# Mutating a minibinder against an Actinomycetota glyoxalase-like domain-containing protein

Target sequence: MGTHLTIDHLVYATPDLGQSVRHIEELLGVAPVPGGAHVGWGTYNALVGLGGSTYLEVIGPDPAQPEPTSPRPFGIDDLDEPRLVAWCASSRRPLVDVVALARESGFDPGAIVSMSRRRPDGVVLEWSLTVAARTTESSSVLPFFIDWGHSPHPSNDLPVAGLLIDLEIFHPEPRSIDLMLSAVSDDTRLGDEPARIVVDFADRATLAARIQTARGIAVID

Starting binder: MSASDLLEGGSPAFLMEQFSQIIAPLLETPEDDPDYPAALAAARERIKTLLADQAPPGVEMPMDEESFYDLVESHREVREARERR

This is the structural model for those sequences.
Amino acid sequence: MGTHLTIDHLVYATPDLGQSVRHIEELLGVAPVPGGAHVGWGTYNALVGLGGSTYLEVIGPDPAQPEPTSPRPFGIDDLDEPRLVAWCASSRRPLVDVVALARESGFDPGAIVSMSRRRPDGVVLEWSLTVAARTTESSSVLPFFIDWGHSPHPSNDLPVAGLLIDLEIFHPEPRSIDLMLSAVSDDTRLGDEPARIVVDFADRATLAARIQTARGIAVID
Amino acid sequence: MSASDLLEGGSPAFLMEQFSQIIAPLLETPEDDPDYPAALAAARERIKTLLADQAPPGVEMPMDEESFYDLVESHREVREARERR
């Protein structure tokens, strides 16, 4: 039976963050809130909740920073228009088991990296995530994985624009994508109704999100 | 700092993407290349700077030379196993 992964967040890359924040507000009814700069890399972000523990990150060039000497993340320098470029999943399985299952299915999420950040009050926030060695247009439709450990989930403090109901994945070989995601999926549905992950054919690998809002169903793609 | 502060600078997606971009060229350098130790050290320094520069407080991970070498080699080992298949 299909793919059952918890969608932790979506990444929406844009050539103009301010314009995209306004567009998302018009579309969803709630504006993403300003985040912060990615110092040295010429981008910054804005964030909004999509229900449950799911959020949307909007990322684009930061006009307050000098032109970076390296390419901006997610191919932003080459974008003509905004689009979803990545997504992140969490699992009930330990990340080491998720990575092993993914690799057996032909998908390498990469090494597990543990990170931390110290608050001014001395509390240490810790999380682990997978880091792929390389990604391309085709591999960008497969997720990276995160384990927030004991840290409070970042979406807890975000305004909520709606409920993510579908993540649609389009790919030239959709059966292969579906098998890979099924290999890492949780086996049971418990309590909550997670967003569906739907994989369909298209000539190019792309993502789309369907979001239930106060204004009806919206699509971000 | 609130829970959402983790997203403001140095979000997980940004860190994942830039970490990947820094190590990818390193994996194209054969491990027995005489330039590999310098390339490894340079990549390590770039990642240390990436993590330290994000909005206060910066992001930390184990970055001693042995831990970083093992991390890079875990990626290389998987790639080489796949190429043999």
């Amino acid at each position: 039976m299909g793919t059952h992964l918890t969608i932790d967040h979506l990444v929406y890359a844009t050539p103009d963050l301010g314009q995209s924040v306004r567009h998302i507000e018009e579309l969803l009814g709630v504006a993403p809130v300003p985040g912060g700069a990615h110092v040295g890399w010429g981008t910054y972000n804005a964030l909004v909740g999509l229900g449950g523990s799911t959020y949307l990150e909007v990322i684009g060039p930061d006009p307050a920073q000098p032109e970076p000497t390296s390419p901006r993340p997610f191919g932003i320098d080459d974008l003509d228009e905004p689009r979803l470029v990545a997504w992140c999943a969490s699992s009930r399985r330990p990340l080491v088991d998720v990575v092993a299952l993914a690799r057996e299915s032909g998908f390498d999420p990469g090494a597990i990296v543990s990170m931390s950040r110290r608050r001014p009050d001395g509390v240490v926030l810790e999380w682990s995530l997978t880091v792929a060695a390389r990604t391309t247009e085709s591999s960008s439709v497969l997720p990276f994985f995160i384990d927030w450990g004991h840290s409070p989930h970042p979406s807890n403090d975000l305004p909520v624009a709606g409920l993510l109901i579908d993540l649609e994945i389009f790919h030239p070989e959709p059966r292969s994508i579906d098998l890979m995601l099924s290999a890492v999926s949780d086996d049971t549905r418990l309590g909550d109704e997670p967003a569906r992950i739907v994989v369909d054919f298209a000539d190019r690998a792309t993502l789309a999100a369907r979001i239930q809002t106060a204004r009806g169903i919206a699509v971000i793609d | 700092m609130s829970a959402s502060d983790l997203l403001e600078g140095g979000s997980p997606a940004f860190l994942m993407e830039q970490f990947s971009q820094i190590i990818a060229p390193l994996l194209e350098t054969p491990e027995d290349d005489p330039d590999y130790p310098a390339a490894l050290a340079a990549a390590r320094e770039r990642i240390k700077t990436l993590l330290a520069d994000q909005a206060p407080p910066g992001v930390e991970m184990p970055m001693d030379e042995e831990s970083f070498y093992d991390l890079v080699e875990s990626h290389r080992e998987v790639r080489e196993a796949r190429e043999r298949r």

Every structure and binding effect described here was predicted by computer, and none was measured.

## Round 1: Ser11Phe + Phe19Tyr

The binder carrying Ser11Phe + Phe19Tyr was predicted to fall far short of the starting design, the first incumbent. No reliable pose emerged. Binder loop residue Ser11 had hydrogen-bonded to target Glu57, which phenylalanine's side chain cannot do, while helix 2's Phe19 had packed against target Val131. Either mutation could have been responsible.

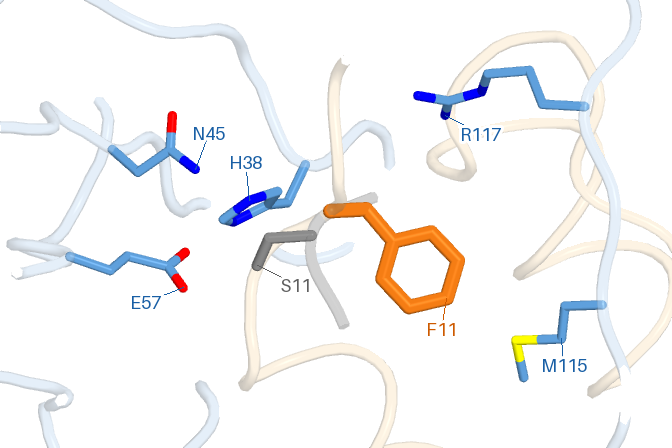
Ser11Phe (old side chain gray, new orange) overlaid on the earlier pose, with target His38, Asn45 and Glu57 in blue. The close-ups each come from a single predicted structure, whose polar contacts are dashed; the text goes by what most predictions agree on, which may be fewer bonds.

## Round 2: Leu15Met + Leu71Ile

Taken together, Leu15Met + Leu71Ile appeared binding-neutral in the prediction and were not kept. Position 15 in helix 2 still touched target Met115, and position 71 in helix 4 still touched target Ala111 and Val113. These greasy contacts apparently tolerated similarly sized hydrophobes.

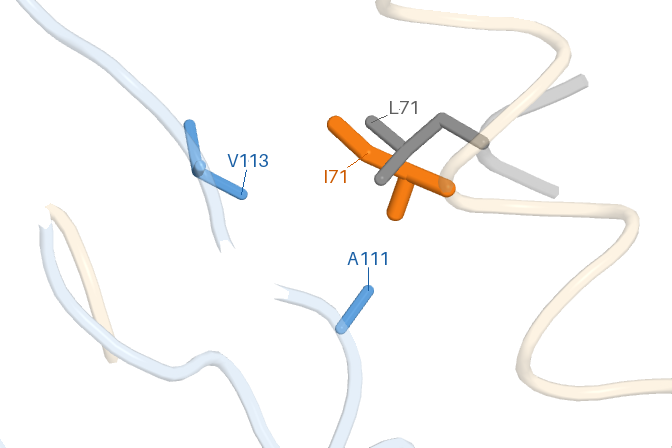
Leu71Ile beside target Ala111 and Val113.

## Round 3: Ser4Gln + Ser11Glu

With Ser4Gln + Ser11Glu, the binder was expected to bind far less tightly. Helix 1's position 4 lost its hold on target Asp157 and Leu158. Binder Glu11 hydrogen-bonded to target His38 and Asn45, but put a negative charge near target Glu57, the serine's former partner. Repulsion was a plausible cause, though not an isolated one.

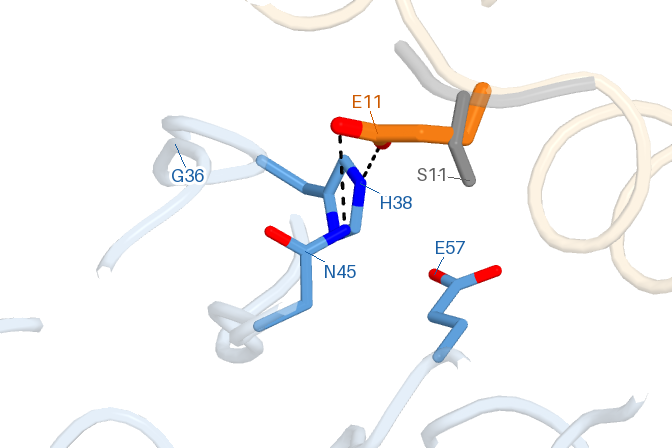
Ser11Glu among target His38, Asn45 and Glu57.

## Round 4: Asp53Phe

Upon Asp53Phe, the complex was predicted to form less readily. In helix 3, the aspartate had touched target Val39, and the ring extended that contact to Gly40 and Trp41. The extra packing brought no benefit, and the contacts did not clearly explain the decline.

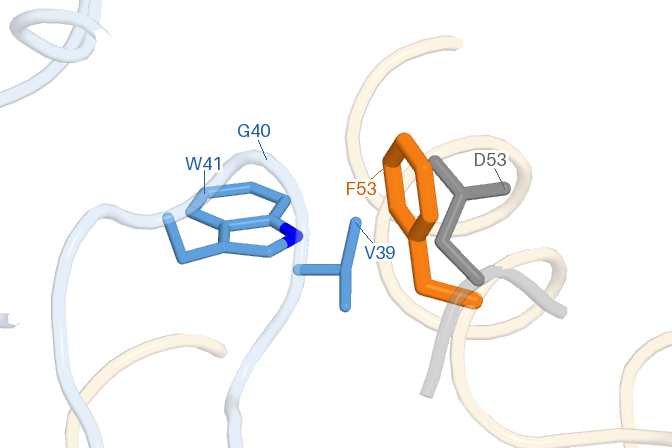
Asp53Phe against target Val39, Gly40 and Trp41.

## Round 5: Glu60Met

The Glu60Met binder was predicted to underperform the incumbent by a wide margin, and had no dependable pose. Binder loop residue Glu60 had made a backbone-to-backbone hydrogen bond with target Ser116. Methionine could make that too, so the lost negative charge may have mattered near this arginine-rich target strand.

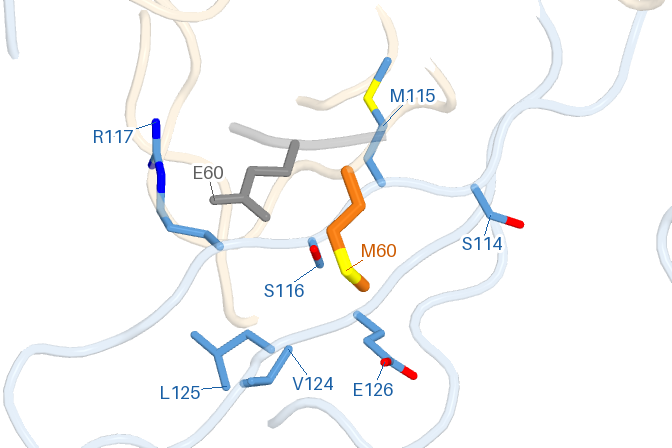
Glu60Met overlaid on the earlier pose, near target Met115, Ser116 and Arg117.

## Round 6: Gln18Phe + Met61Phe

As a pair, Gln18Phe + Met61Phe appeared to strongly disfavor predicted binding, leaving the pose uncertain. Helix 2's Gln18 had rested on target Trp41 and Pro73, and binder loop residue Met61 on target Val113 and Met115. One or both rigid rings may have fitted poorly where flexible chains had sat.

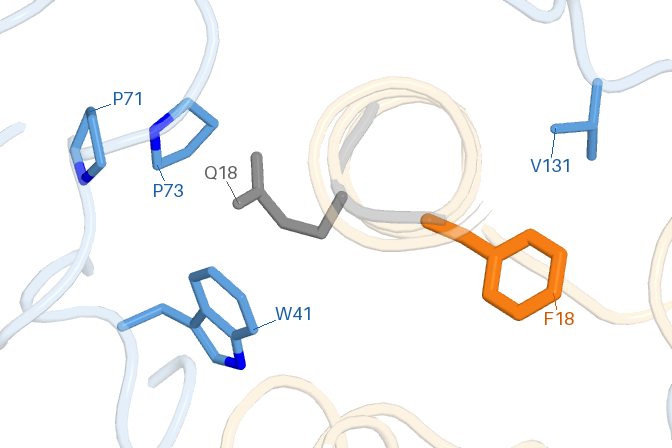
Gln18Phe overlaid on the earlier pose, by target Trp41 and Pro73.

## Round 7: Ile23Thr

With Ile23Thr, the binder was expected to bind about as tightly, so the incumbent stayed. Neither side chain at this helix 2 position made lasting contact with the target, which probably explained the indifference.

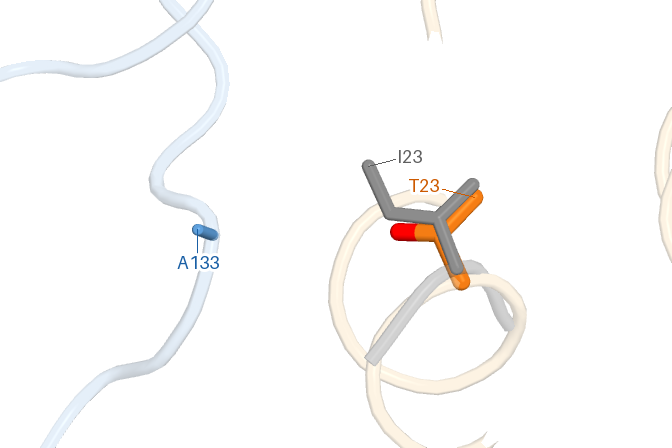
Ile23Thr with target Ala133 nearby.

## Round 8: Glu17Asp + Glu60Asp

Upon Glu17Asp + Glu60Asp, the modelled complex formed about as readily, and neither was adopted. Helix 2's Asp17 still packed against target Pro73 and Phe74 and hydrogen-bonded to the latter's backbone. Binder Asp60 kept the backbone bond to target Ser116. Shortening both acids seemed tolerable, consistent with charge mattering more than length at position 60.

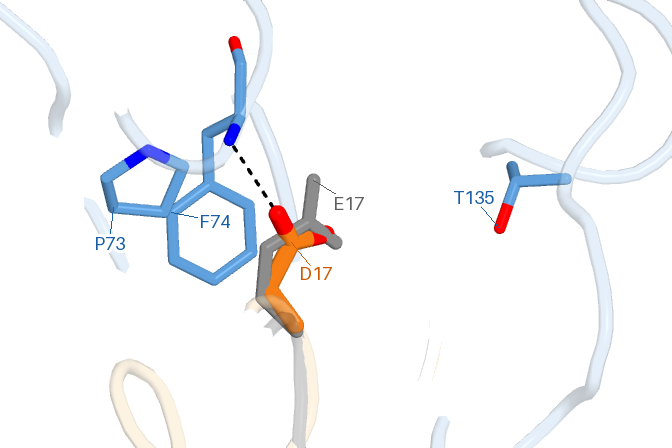
Glu17Asp beside target Pro73 and Phe74.

## Round 9: Asp5Glu + Gln18Asn

The binder carrying Asp5Glu + Gln18Asn roughly matched the incumbent in predicted binding and did not replace it. Helix 1's position 5 went from a backbone hydrogen bond with target Arg117 to merely grazing it. Binder Asn18 preserved the packing on target Trp41 and Pro73, suggesting that a shorter amide sufficed.

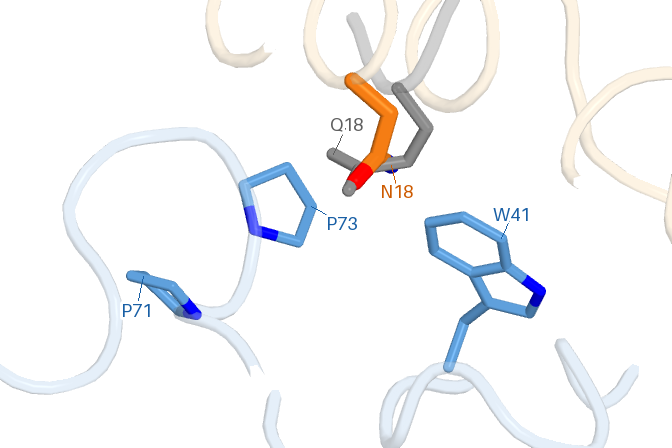
Gln18Asn near target Trp41 and Pro73.

## Round 10: Ala13Met

Taken on its own, Ala13Met appeared to strongly disfavor binding in the prediction, with no trustworthy pose. Helix 2's Ala13 had sat against target Phe144, and that spot probably lacked room for a long side chain.

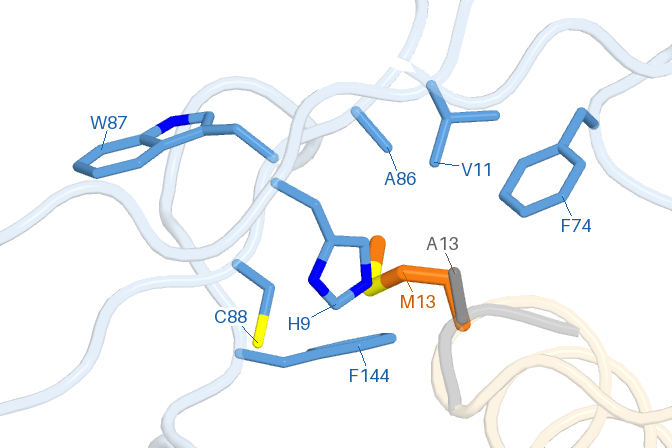
Ala13Met near target Val11, Phe74 and Phe144.

## Round 11: Ala13Leu + Val78Thr

With Ala13Leu + Val78Thr, the binder was expected to bind much less tightly. Binder Leu13 reached beyond target Phe144 to Val11, Phe74 and Ala86, while the binder's N-terminus lost contacts. Helix 4's position 78 kept target Asp108 but lost Arg103. Given round 10, crowding at position 13 was the likelier cause.

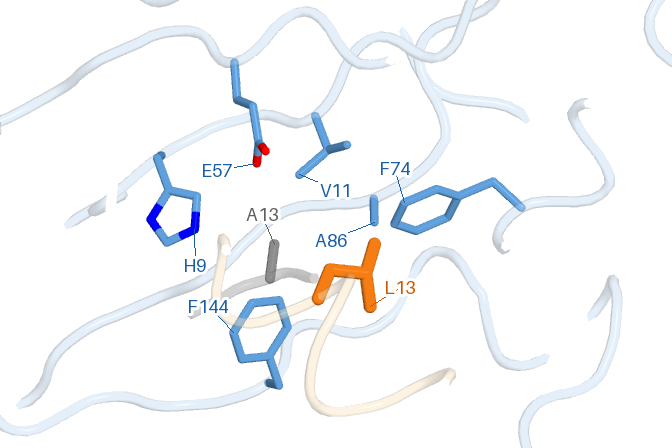
Ala13Leu among target Val11, Phe74, Ala86 and Phe144.

## Round 12: Arg46Lys

Upon Arg46Lys, the complex was predicted to form about as readily, and the incumbent remained. The helix 3 lysine kept arginine's hydrogen bond to target Ser70 and also touched Trp41. Either long, basic donor seemed adequate.

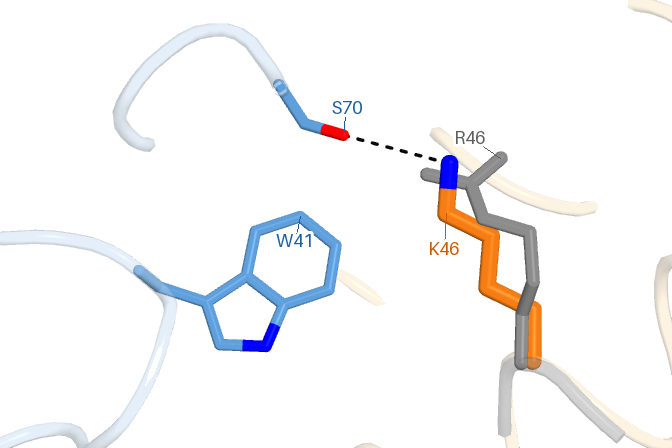
Arg46Lys with target Trp41 and Ser70.

## Round 13: Glu8Arg + Ser11Pro

The binder carrying Glu8Arg + Ser11Pro was predicted to trail the incumbent badly, and no convincing pose was found. Binder loop residue Glu8 had packed on target Gly35 and bonded backbone-to-backbone with Gly36. Proline removed the hydroxyl that had engaged target Glu57 and would restrict the loop, but this round could not separate that from the charge reversal.

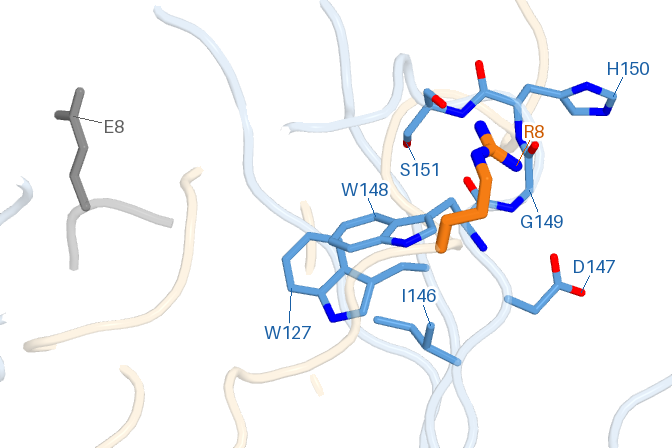
Glu8Arg overlaid on the earlier pose, near target Trp127, Ile146 and Trp148.

## Round 14: Phe14Leu + Glu60Ser

Together, Phe14Leu + Glu60Ser appeared to disfavor predicted binding, and the pose shifted. Helix 2's position 14 retained target His38 and Pro73 but lost Trp41, and binder Ser60 no longer held target Ser116. Losing the aromatic ring, the acid or both could have accounted for it.

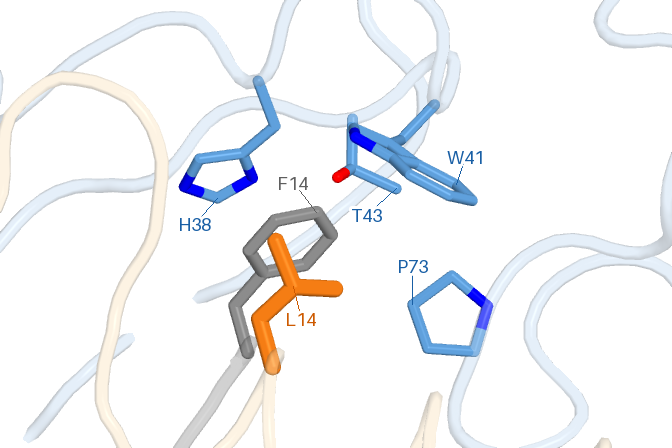
Phe14Leu beside target His38, Trp41 and Pro73.

## Round 15: Glu8Arg + Gln54Asn

With Glu8Arg + Gln54Asn, the binder was expected to bind more tightly, and it became the incumbent. Binder Arg8 stayed on target Gly35, trading the Gly36 bond for one to Pro34's backbone. Helix 3's Asn54 kept glutamine's contact with target His38 and its bond to Val39's backbone, and added packing on Val39. Binder Ser4 also gained hydrogen bonds to target Pro154 and Asp157.

Neither mutation could take sole credit, but Arg8's presence here pointed to proline as the problem in round 13.

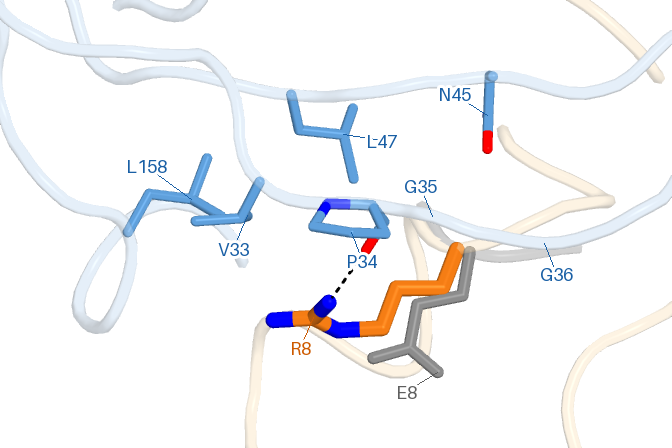
Glu8Arg alongside target Pro34, Gly35 and Gly36.

## Round 16: Asp64Ser

Upon Asp64Ser, the modelled complex formed about as readily as the new incumbent's, so the mutation was dropped. This binder loop position had no persistent target contact before or after, leaving little to gain or lose.

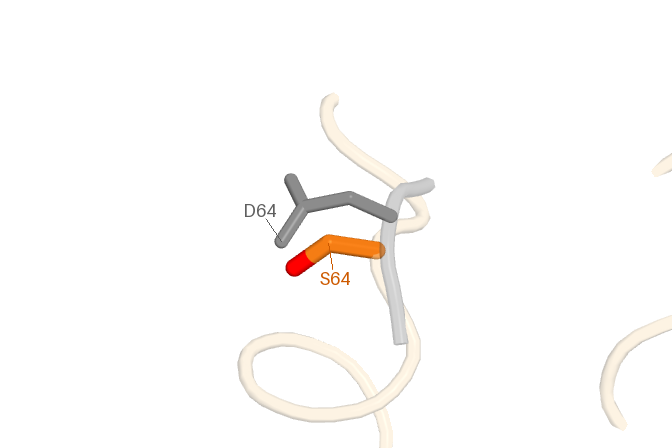
Asp64Ser, with no target residue close enough to draw.

## Round 17: Val59Asp

The binder carrying Val59Asp was predicted to outperform the incumbent and replaced it. In the binder loop, valine had packed on target Met115, Arg117 and Trp127. Aspartate instead formed a salt bridge with Arg117 and lay against Arg118 and Arg119, while binder Glu60 gained a backbone bond to Arg118. Matching an acid to three consecutive arginines probably outweighed the lost hydrophobic packing.

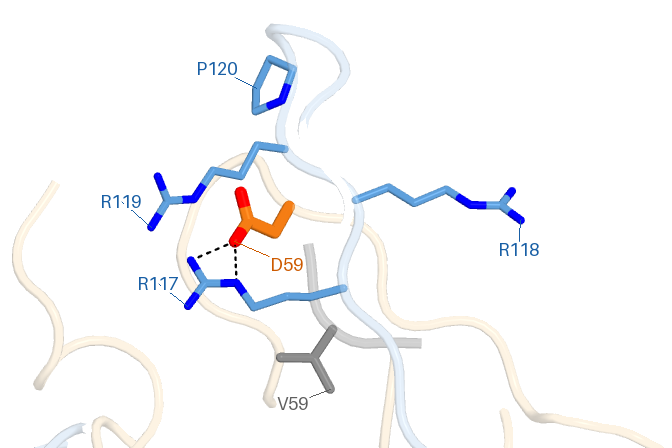
Val59Asp, with the old binder overlaid on the new pose, by target Arg117, Arg118 and Arg119.

## What the predictions favored

The best design carried Glu8Arg + Gln54Asn + Val59Asp. It had a confidently modelled interface and far better predicted binding than the start.

Final binder: MSASDLLRGGSPAFLMEQFSQIIAPLLETPEDDPDYPAALAAARERIKTLLADNAPPGDEMPMDEESFYDLVESHREVREARERR

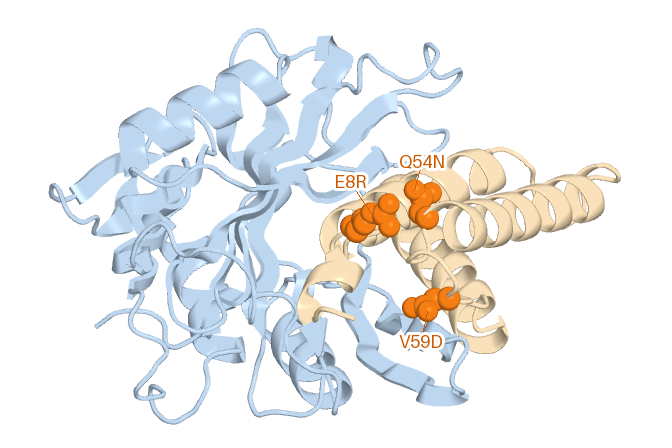
The final complex, with the target pale blue, the binder pale orange and the mutated side chains as orange spheres.

The predictions favored acids at binder positions 59 and 60, beside the target's Arg117 to Arg119 stretch. They also favored Arg8 and Asn54 as a pair, along the target segment from Pro34 to Val39.

At the center, they favored alanine at binder position 13, against target Phe144, and serine at 11, bonded to target Glu57. Binder Phe14 looked worth keeping against target His38, Trp41 and Pro73, although neither it nor Ser11 was mutated alone. Binder Leu6, Leu7 and Pro12 supplied further hydrophobic packing but went untested.

Conservative swaps at binder positions 15, 17, 18, 46 and 71 were tolerated without predicted gain. The changes to avoid were bulk at 13, an uncharged residue at 60, phenylalanine at 53 and, less certainly, replacing Ser11 or putting rings at 18 and 61 together.